Nanobody replacements against a YfhH family protein

A tryptophan on a helix, with glutamates and leucines nearby, is the most distinctive residue of this site on a YfhH family protein from Salibacterium aidingense. The binder is a nanobody, numbered sequentially along its chain. Structures and binding changes alike are computed, not measured, and each outcome reflects how a model rates the variant's interface.

Target sequence: MKKKYSQMTEQELWEELADVNEKSKKAEQLGNPSEFAVYEQKRIMAEAYLLNPDDFMSGQRYSLKQEAGTFFVKYYNGVFAWGYREQSDKLEALPISLLGSITPSSI

Starting nanobody: QVQLVESGGGLVQAEGSLRLSCLVSGDIFDDDLMGWYRQAPGKQREFVARILGRSNTRYADSVRGRFTISKDNSKKTLYLQMGSLQPEDTAVYYCRLLSQDDYWGQGTQVTVSS

The predicted pose of the binder on its target:
Amino acid sequence: MKKKYSQMTEQELWEELADVNEKSKKAEQLGNPSEFAVYEQKRIMAEAYLLNPDDFMSGQRYSLKQEAGTFFVKYYNGVFAWGYREQSDKLEALPISLLGSITPSSI
Amino acid sequence: QVQLVESGGGLVQAEGSLRLSCLVSGDIFDDDLMGWYRQAPGKQREFVARILGRSNTRYADSVRGRFTISKDNSKKTLYLQMGSLQPEDTAVYYCRLLSQDDYWGQGTQVTVSS
Repeated sequence: MKKKYSQMTEQELWEELADVNEKSKKAEQLGNPSEFAVYEQKRIMAEAYLLNPDDFMSGQRYSLKQEAGTFFVKYYNGVFAWGYREQSDKLEALPISLLGSITPSSI
Repeated sequence: QVQLVESGGGLVQAEGSLRLSCLVSGDIFDDDLMGWYRQAPGKQREFVARILGRSNTRYADSVRGRFTISKDNSKKTLYLQMGSLQPEDTAVYYCRLLSQDDYWGQGTQVTVSS
């Protein structure tokens, strides 16, 4: 069984990401949506561990990379941002790799 | 097909500086993961530095504070500014771009004399 992503070095995460990207591409080309979804989740998680959580700010609203809308971050726990989607009072966790740009506060 | 071409290597005395460039034959996007690796004779290739987006950078401990990675998407070029060079930095330096595909350059030799 492979190492957990949290235990991987930068080099190991790069190699894992390269492998996952190749498998995701193959699953997409073969029309295997279930396999594609598995590898896409692995990509999201591997990218989260490649990022530096210290580059993200609590109390900020971020755009989302894979969907419309924004996410307001209350706090971070490891590679997860905990917060709220627009017009929601349900606390959720998202990998930091899904956060895009800080959205300017309008009010 | 994307190609990566490194340049800027050479012979430099200890405490000297070099700037490596990596020209990319295709477009560079902010979500492309780009970086530098190096391999000294008889050793495994090792991570040096990477950049994601405009400013999300990470460095190997051995080069932190001495090397600076940057990129210019309009010039399709990745850079490594190397300062305070030591003989232990002697290696072939490789550019890597990881997008949907995994691209490596051919390498450029950096030799630091004592």

At the start, the nanobody's Leu33, Tyr37, Arg50, Arg96 and Leu98 surround the target's Trp14. Each step is compared with the working design, the best so far.

Step 1. Q: What happens with L33I in CDR1 and D101G in CDR3? A: The variant ranks lower and is dropped. The binder's Leu33 rests on the target's Trp14, and its Asp101 forms a salt bridge with the target's Lys25. The variant cannot be placed confidently, so either the altered branching or the lost charge could be responsible.

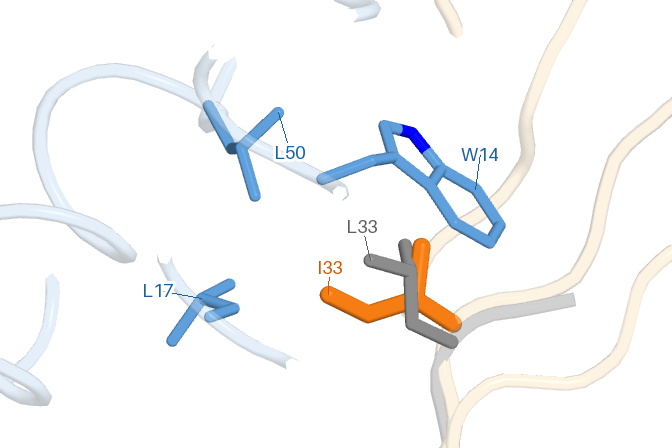
L33I beside the target's Trp14, Leu17 and Leu50, with the old side chain gray, the new one orange and target residues blue. These views use one predicted model apiece and draw its polar contacts as dashes; only those that persist from model to model count as bonds in the text.

Step 2. Q: How do N56S in CDR2 and Q100R in CDR3 fare? A: The predicted effect is strongly positive, and both join the working design. Ser56 gives up asparagine's hydrogen bond to the target's Asp55. Where Gln100 only grazed the target, Arg100 lies against Lys25, makes a backbone hydrogen bond with it and pairs with Glu28. The binder's Leu33 also reaches the target's Leu50. Arginine's length and charge plausibly help, though neither replacement is tested alone.

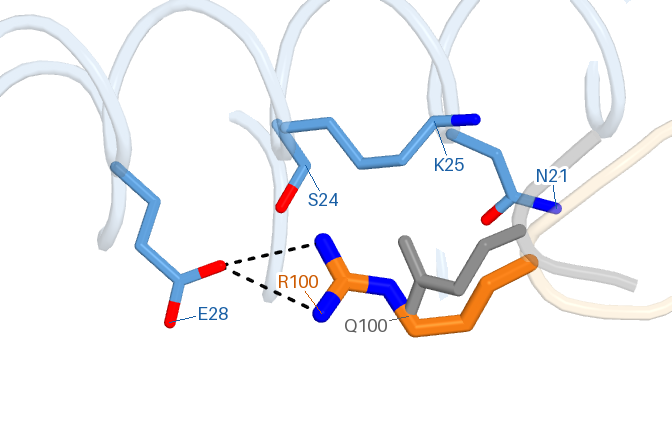
Q100R with the target's Asn21, Ser24, Lys25 and Glu28.

Step 3. Q: What follows from L33S in CDR1 and R50K in CDR2? A: A much weaker binder is expected, and neither is kept. The binder's Leu33 and Arg50 both lean on the target's Trp14, and Arg50 also pairs with Glu10 and hydrogen-bonds to the target's Leu50 backbone. No reliable pose emerges. Lysine keeps the charge, but serine offers little nonpolar surface, which may leave the tryptophan poorly covered.

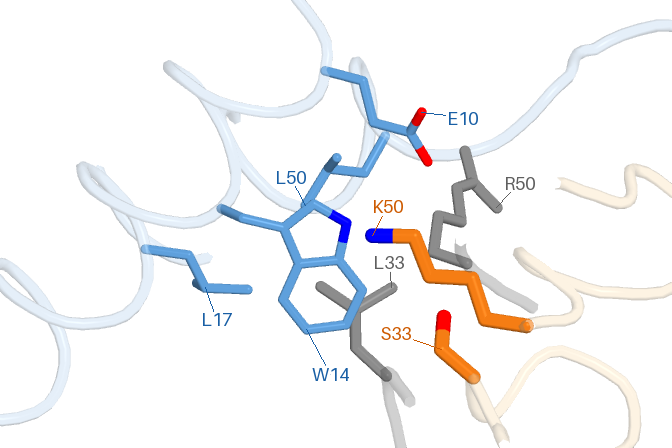
R50K and L33S with the target's Glu10, Trp14, Leu17 and Leu50.

Step 4. Q: What do F29S and M34I, both in CDR1, do? A: The pair ranks higher and is carried forward. Position 29 has no lasting contact before or after, and either residue at 34 only brushes the target's Trp14. The binder's Arg100 stops packing on the target's Lys25 and trades Glu28 for Glu40, near the like-charged Arg43. These contacts do not explain the gain.

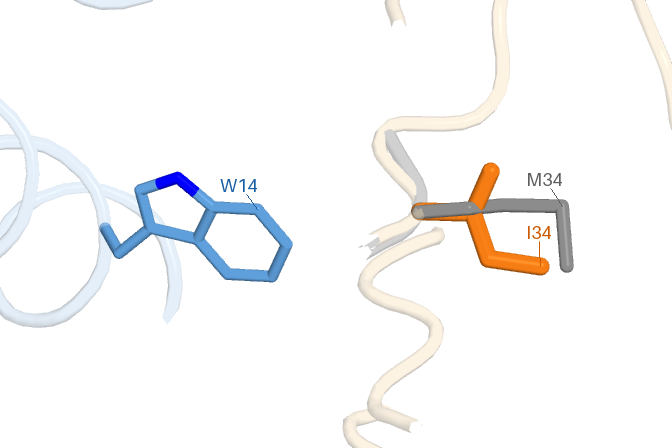
M34I beside the target's Trp14.

Step 5. Q: How does CDR3 respond to R100G and D101G? A: The calculation strongly disfavors them, so the working design stands. Salt bridges to the target's Glu40 and Lys25 vanish, as do like-charge approaches to Arg43 and Glu22. Farther off, the binder's Leu33 loses the target's Leu50, and framework residues Tyr37 and Arg45 lose Gln11. Adjacent glycines may loosen the loop as well as strip its charges.

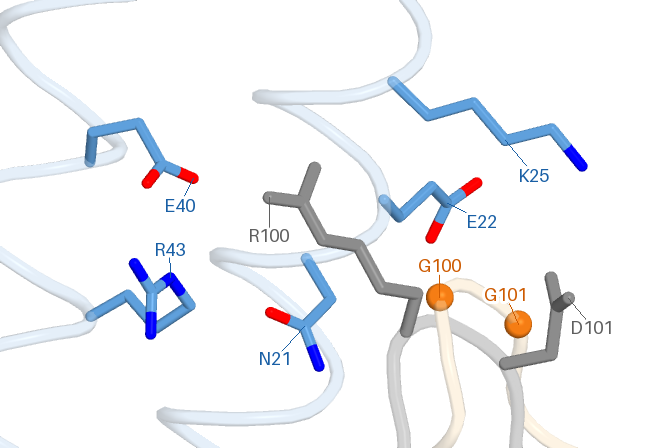
R100G and D101G with the target's Asn21, Glu22, Lys25, Glu40 and Arg43.

Step 6. Q: What is the effect of I34F in CDR1 with D102W in CDR3? A: It is predicted to be highly deleterious, and both are discarded. The old side chains only skim the target, Ile34 at Trp14 and Asp102 at Ala18. The variant has no dependable pose; the aromatic rings might crowd the interface or disturb the nanobody itself.

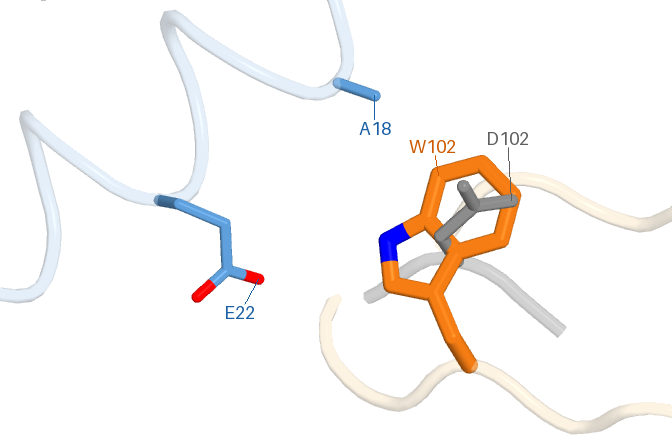
D102W near the target's Ala18 and Glu22, with the variant laid onto the earlier design's pose.

Step 7. Q: What does S99A in CDR3 do? A: It is predicted to be neutral, and Ser99 stays. Serine and alanine make the same backbone hydrogen bond with the target's Asn21, which suggests that the hydroxyl adds little.

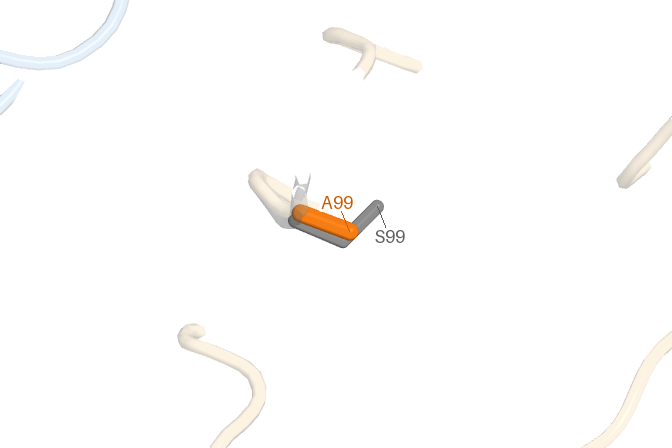
S99A, with no target residue close enough to be drawn.

Step 8. Q: How does R50L in CDR2 fare? A: A stronger binder is expected, and the replacement enters the working design. Leucine still lies against the target's Glu10 and Trp14, without arginine's salt bridge or its hydrogen bond to the target's Leu50 backbone. The binder's Phe47 gains contact with Trp14, Leu52 with Glu47, and Ser55 with Asp55. Meanwhile the binder's Arg58 and Arg100 lose salt bridges, and Arg45 its bond to the target's Gln11. A compact nonpolar side chain probably lets the surfaces settle better around the tryptophan.

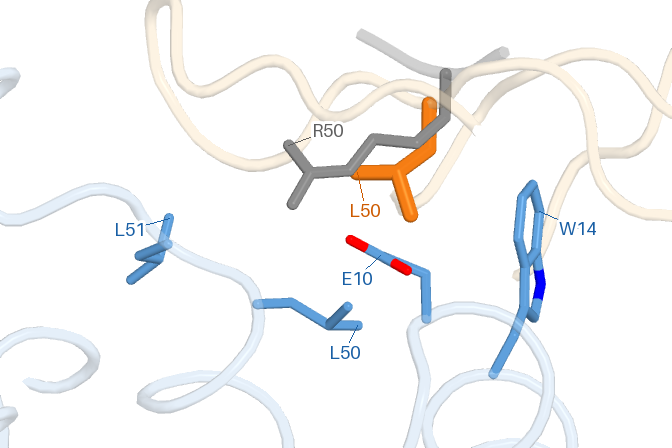
R50L with the target's Glu10, Trp14, Leu50 and Leu51.

Step 9. Q: What comes of L33P in CDR1 and R58Y in CDR2? A: The variant ranks far lower and is set aside. The binder's Leu33 spans the target's Trp14 and Leu50, while Arg58 lies on Glu10 and hydrogen-bonds to Asn52 and the backbone from Tyr49 to Leu51. The variant's placement is uncertain. Tyrosine probably cannot reproduce that network at a helix end, and proline may distort CDR1.

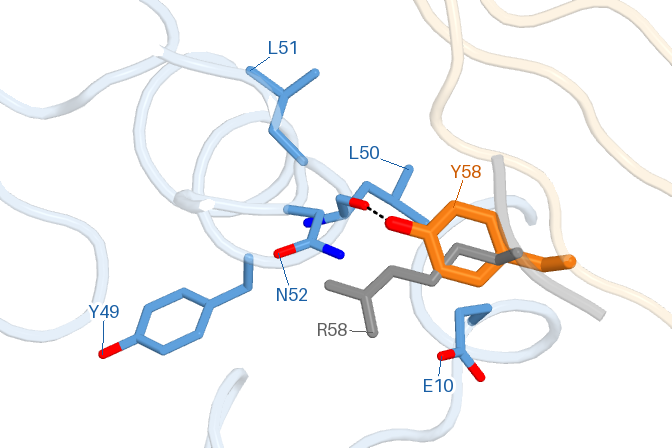
R58Y with the target's Glu10, Tyr49, Leu50, Leu51 and Asn52.

Step 10. Q: What happens with D31A in CDR1 and S55G in CDR2? A: The predicted effect is negative, and neither is retained. Ala31 cannot make aspartate's salt bridge with the target's Lys65, and Gly55 lacks serine's hydrogen bond to Asp55. The binder's Arg54 settles on the target's Asp55 and Phe56, but its Leu50 and Leu52 lose Glu10 and Glu47. The polar contacts may help hold these loops in position.

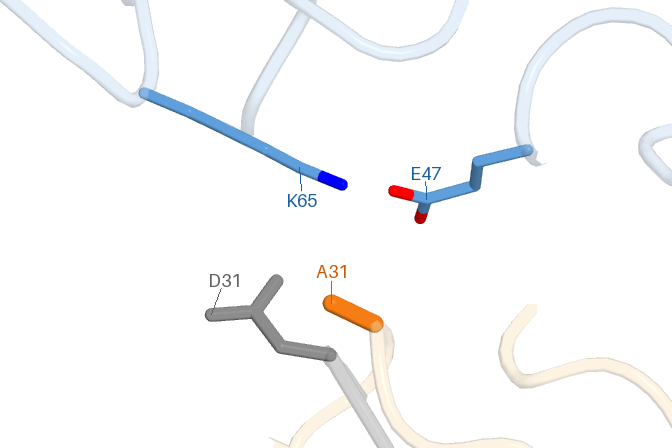
D31A with the target's Glu47 and Lys65.

Step 11. Q: How are L33N in CDR1 and R54Y in CDR2 rated? A: They are heavily disfavored by the calculation, leaving the working design unchanged. Asn33 only grazes the target's Trp14, Leu17 and Glu47, whereas leucine packed against Trp14 and Leu50. Tyr54 rests on the target's Gly100, which arginine merely brushed, but the binder's Ser55 and Ser56 lose contacts. A polar amide seems ill suited to the nonpolar patch, though the tyrosine may share the blame.

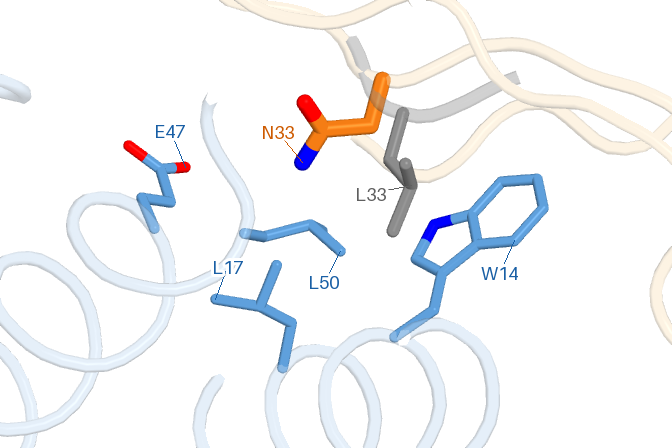
L33N with the target's Trp14, Leu17, Glu47 and Leu50.

Step 12. Q: What results from L52Y in CDR2 and D101Q in CDR3? A: The pair is predicted to bind much more weakly and is dropped. Tyr52 keeps leucine's packing on the target's Glu47, Leu50 and Leu51 and adds a hydrogen bond to Glu47. Gln101 avoids the like charge of the target's Glu22 but reduces the Lys25 salt bridge to a hydrogen bond. The binder's Ser56 and Arg58 also lose contacts, so displacement by the ring and loss of charge are both candidate causes.

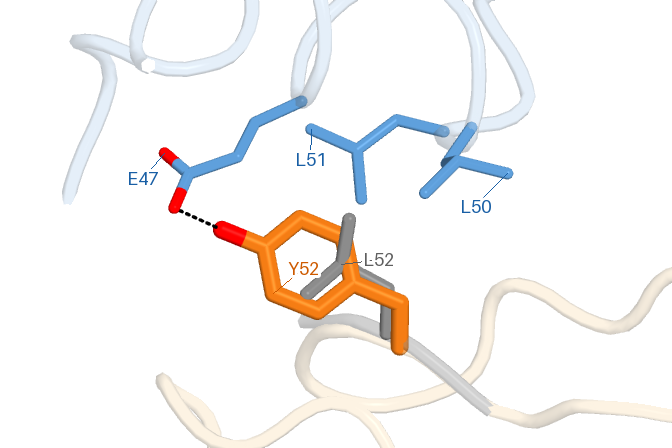
L52Y with the target's Glu47, Leu50 and Leu51.

Step 13. Q: What does S56Y in CDR2 do? A: Its predicted effect is strongly negative, so serine remains. By now Ser56 nestles against the target's Leu51 and Asn52, hydrogen-bonding to the Asn52 backbone and to Asp55. Tyrosine touches more of the target but loses the Asp55 hydrogen bond, as does the binder's Ser55. The binder's Arg58 regains its Glu10 salt bridge while releasing the target's Leu51 backbone. The ring's bulk probably upsets a close polar fit.

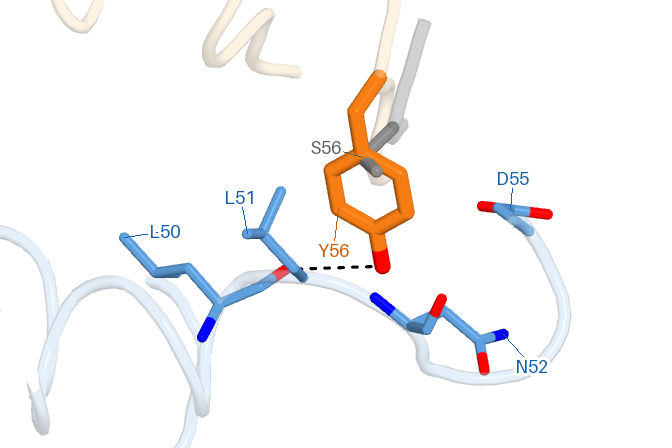
S56Y with the target's Leu50, Leu51, Asn52 and Asp55.

Step 14. Q: How do G53I and T57Q, both in CDR2, fare? A: They rank much lower and are not adopted. Gly53 and Thr57 lightly touch the target's Leu51 and Asn52, respectively, and their replacements make no consistent contact. The binder's Arg54 reaches the target's Phe56 and Leu99, while its Phe47, Leu50 and Leu52 lose contacts with Gln11, Glu10 and Glu47. This suggests a shifted loop or pose.

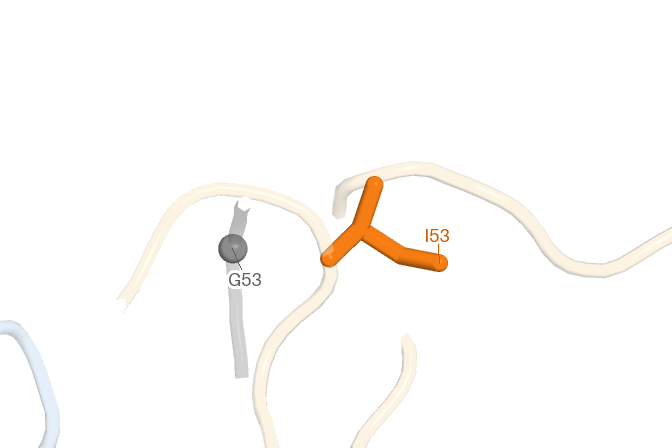
G53I, with the old binder laid onto the new pose and no target residue close enough to be drawn.

Step 15. Q: What follows from R54Y in CDR2 and R96G in CDR3? A: The combination is predicted to be very deleterious, and the working design stays. The binder's Arg54 has only glancing contacts, but Arg96 lies on the target's Trp14 and pairs with Glu15. No trustworthy pose is found. Glycine can fill neither role of Arg96, although R54Y, also present in step 11, may contribute.

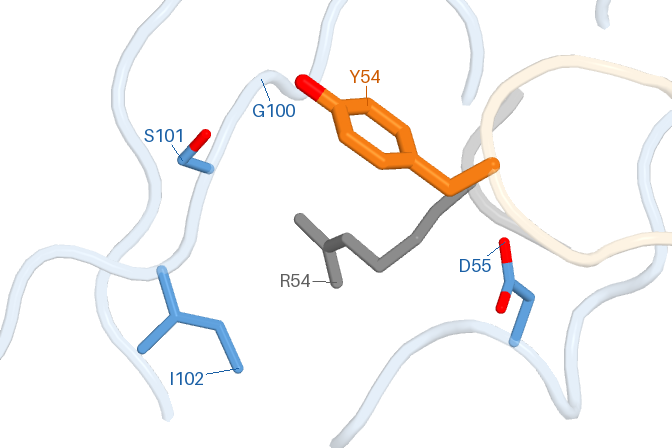
R54Y near the target's Asp55, Gly100, Ser101 and Ile102, with the variant laid onto the earlier design's pose.

Step 16. Q: What is the effect of G53W in CDR2? A: The calculation disfavors it by a wide margin, and glycine is retained. Tryptophan adds packing on the target's Leu51 and Lys65, yet the binder's Leu50, Leu52 and Ser55 lose contacts with Glu10, Glu47 and Asp55. The shift resembles that with isoleucine in step 14, suggesting that the loop needs glycine's small size or backbone freedom.

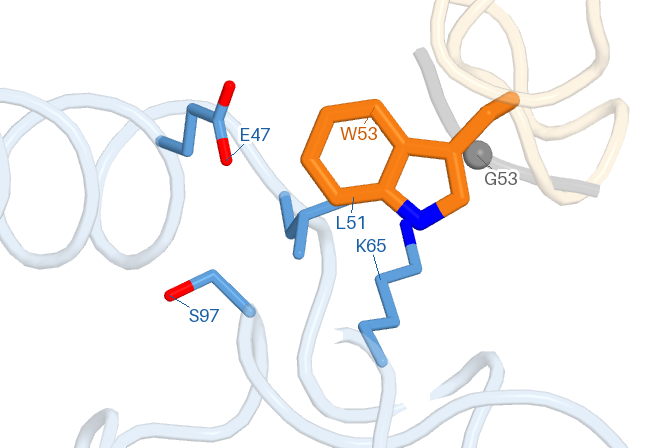
G53W with the target's Glu47, Leu51, Lys65 and Ser97.

The best design overall comes from step 8 and carries F29S, M34I, R50L, N56S and Q100R. It ranks far above the start, with a confidently predicted interface in which its Arg100 again pairs with the target's Glu28.

Final nanobody: QVQLVESGGGLVQAEGSLRLSCLVSGDISDDDLIGWYRQAPGKQREFVALILGRSSTRYADSVRGRFTISKDNSKKTLYLQMGSLQPEDTAVYYCRLLSRDDYWGQGTQVTVSS

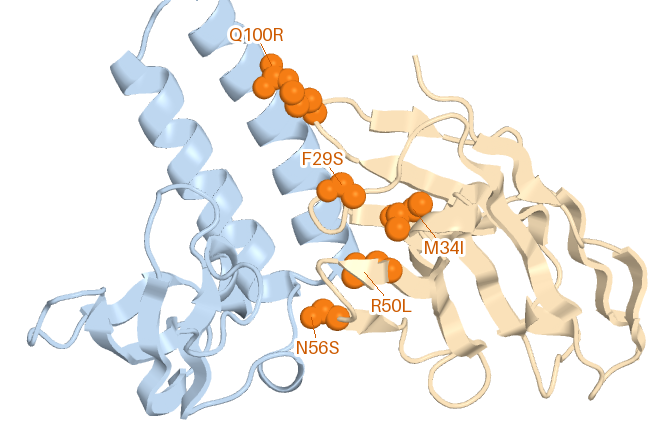
The whole final complex, with the target pale blue, the binder pale orange and side chains that differ from the start as orange spheres.

The predictions favor a largely nonpolar collar around the target's Trp14, built from the binder's Leu33, Tyr37, Phe47, Leu50 and Leu98, with Arg96 also reaching the target's Glu15. At binder position 50, leucine is preferred to arginine despite the lost salt bridge. Along the target's stretch from Glu47 to Asp55, the favored CDR2 has leucine at 52, glycine at 53, small hydrogen-bonding serines at 55 and 56, and arginine at 58. At the edges, the binder's Asp31, Arg100 and Asp101 complement the target's Lys65, Glu28 and Lys25.

The clearest thing to avoid is bulk at binder positions 53 and 56, where added contacts come with much weaker predicted binding. Variants that replace Leu33 or remove the charge at 31, 58, 96, 100 or 101 also rank lower, but each carries a second replacement, so those preferences are less certain.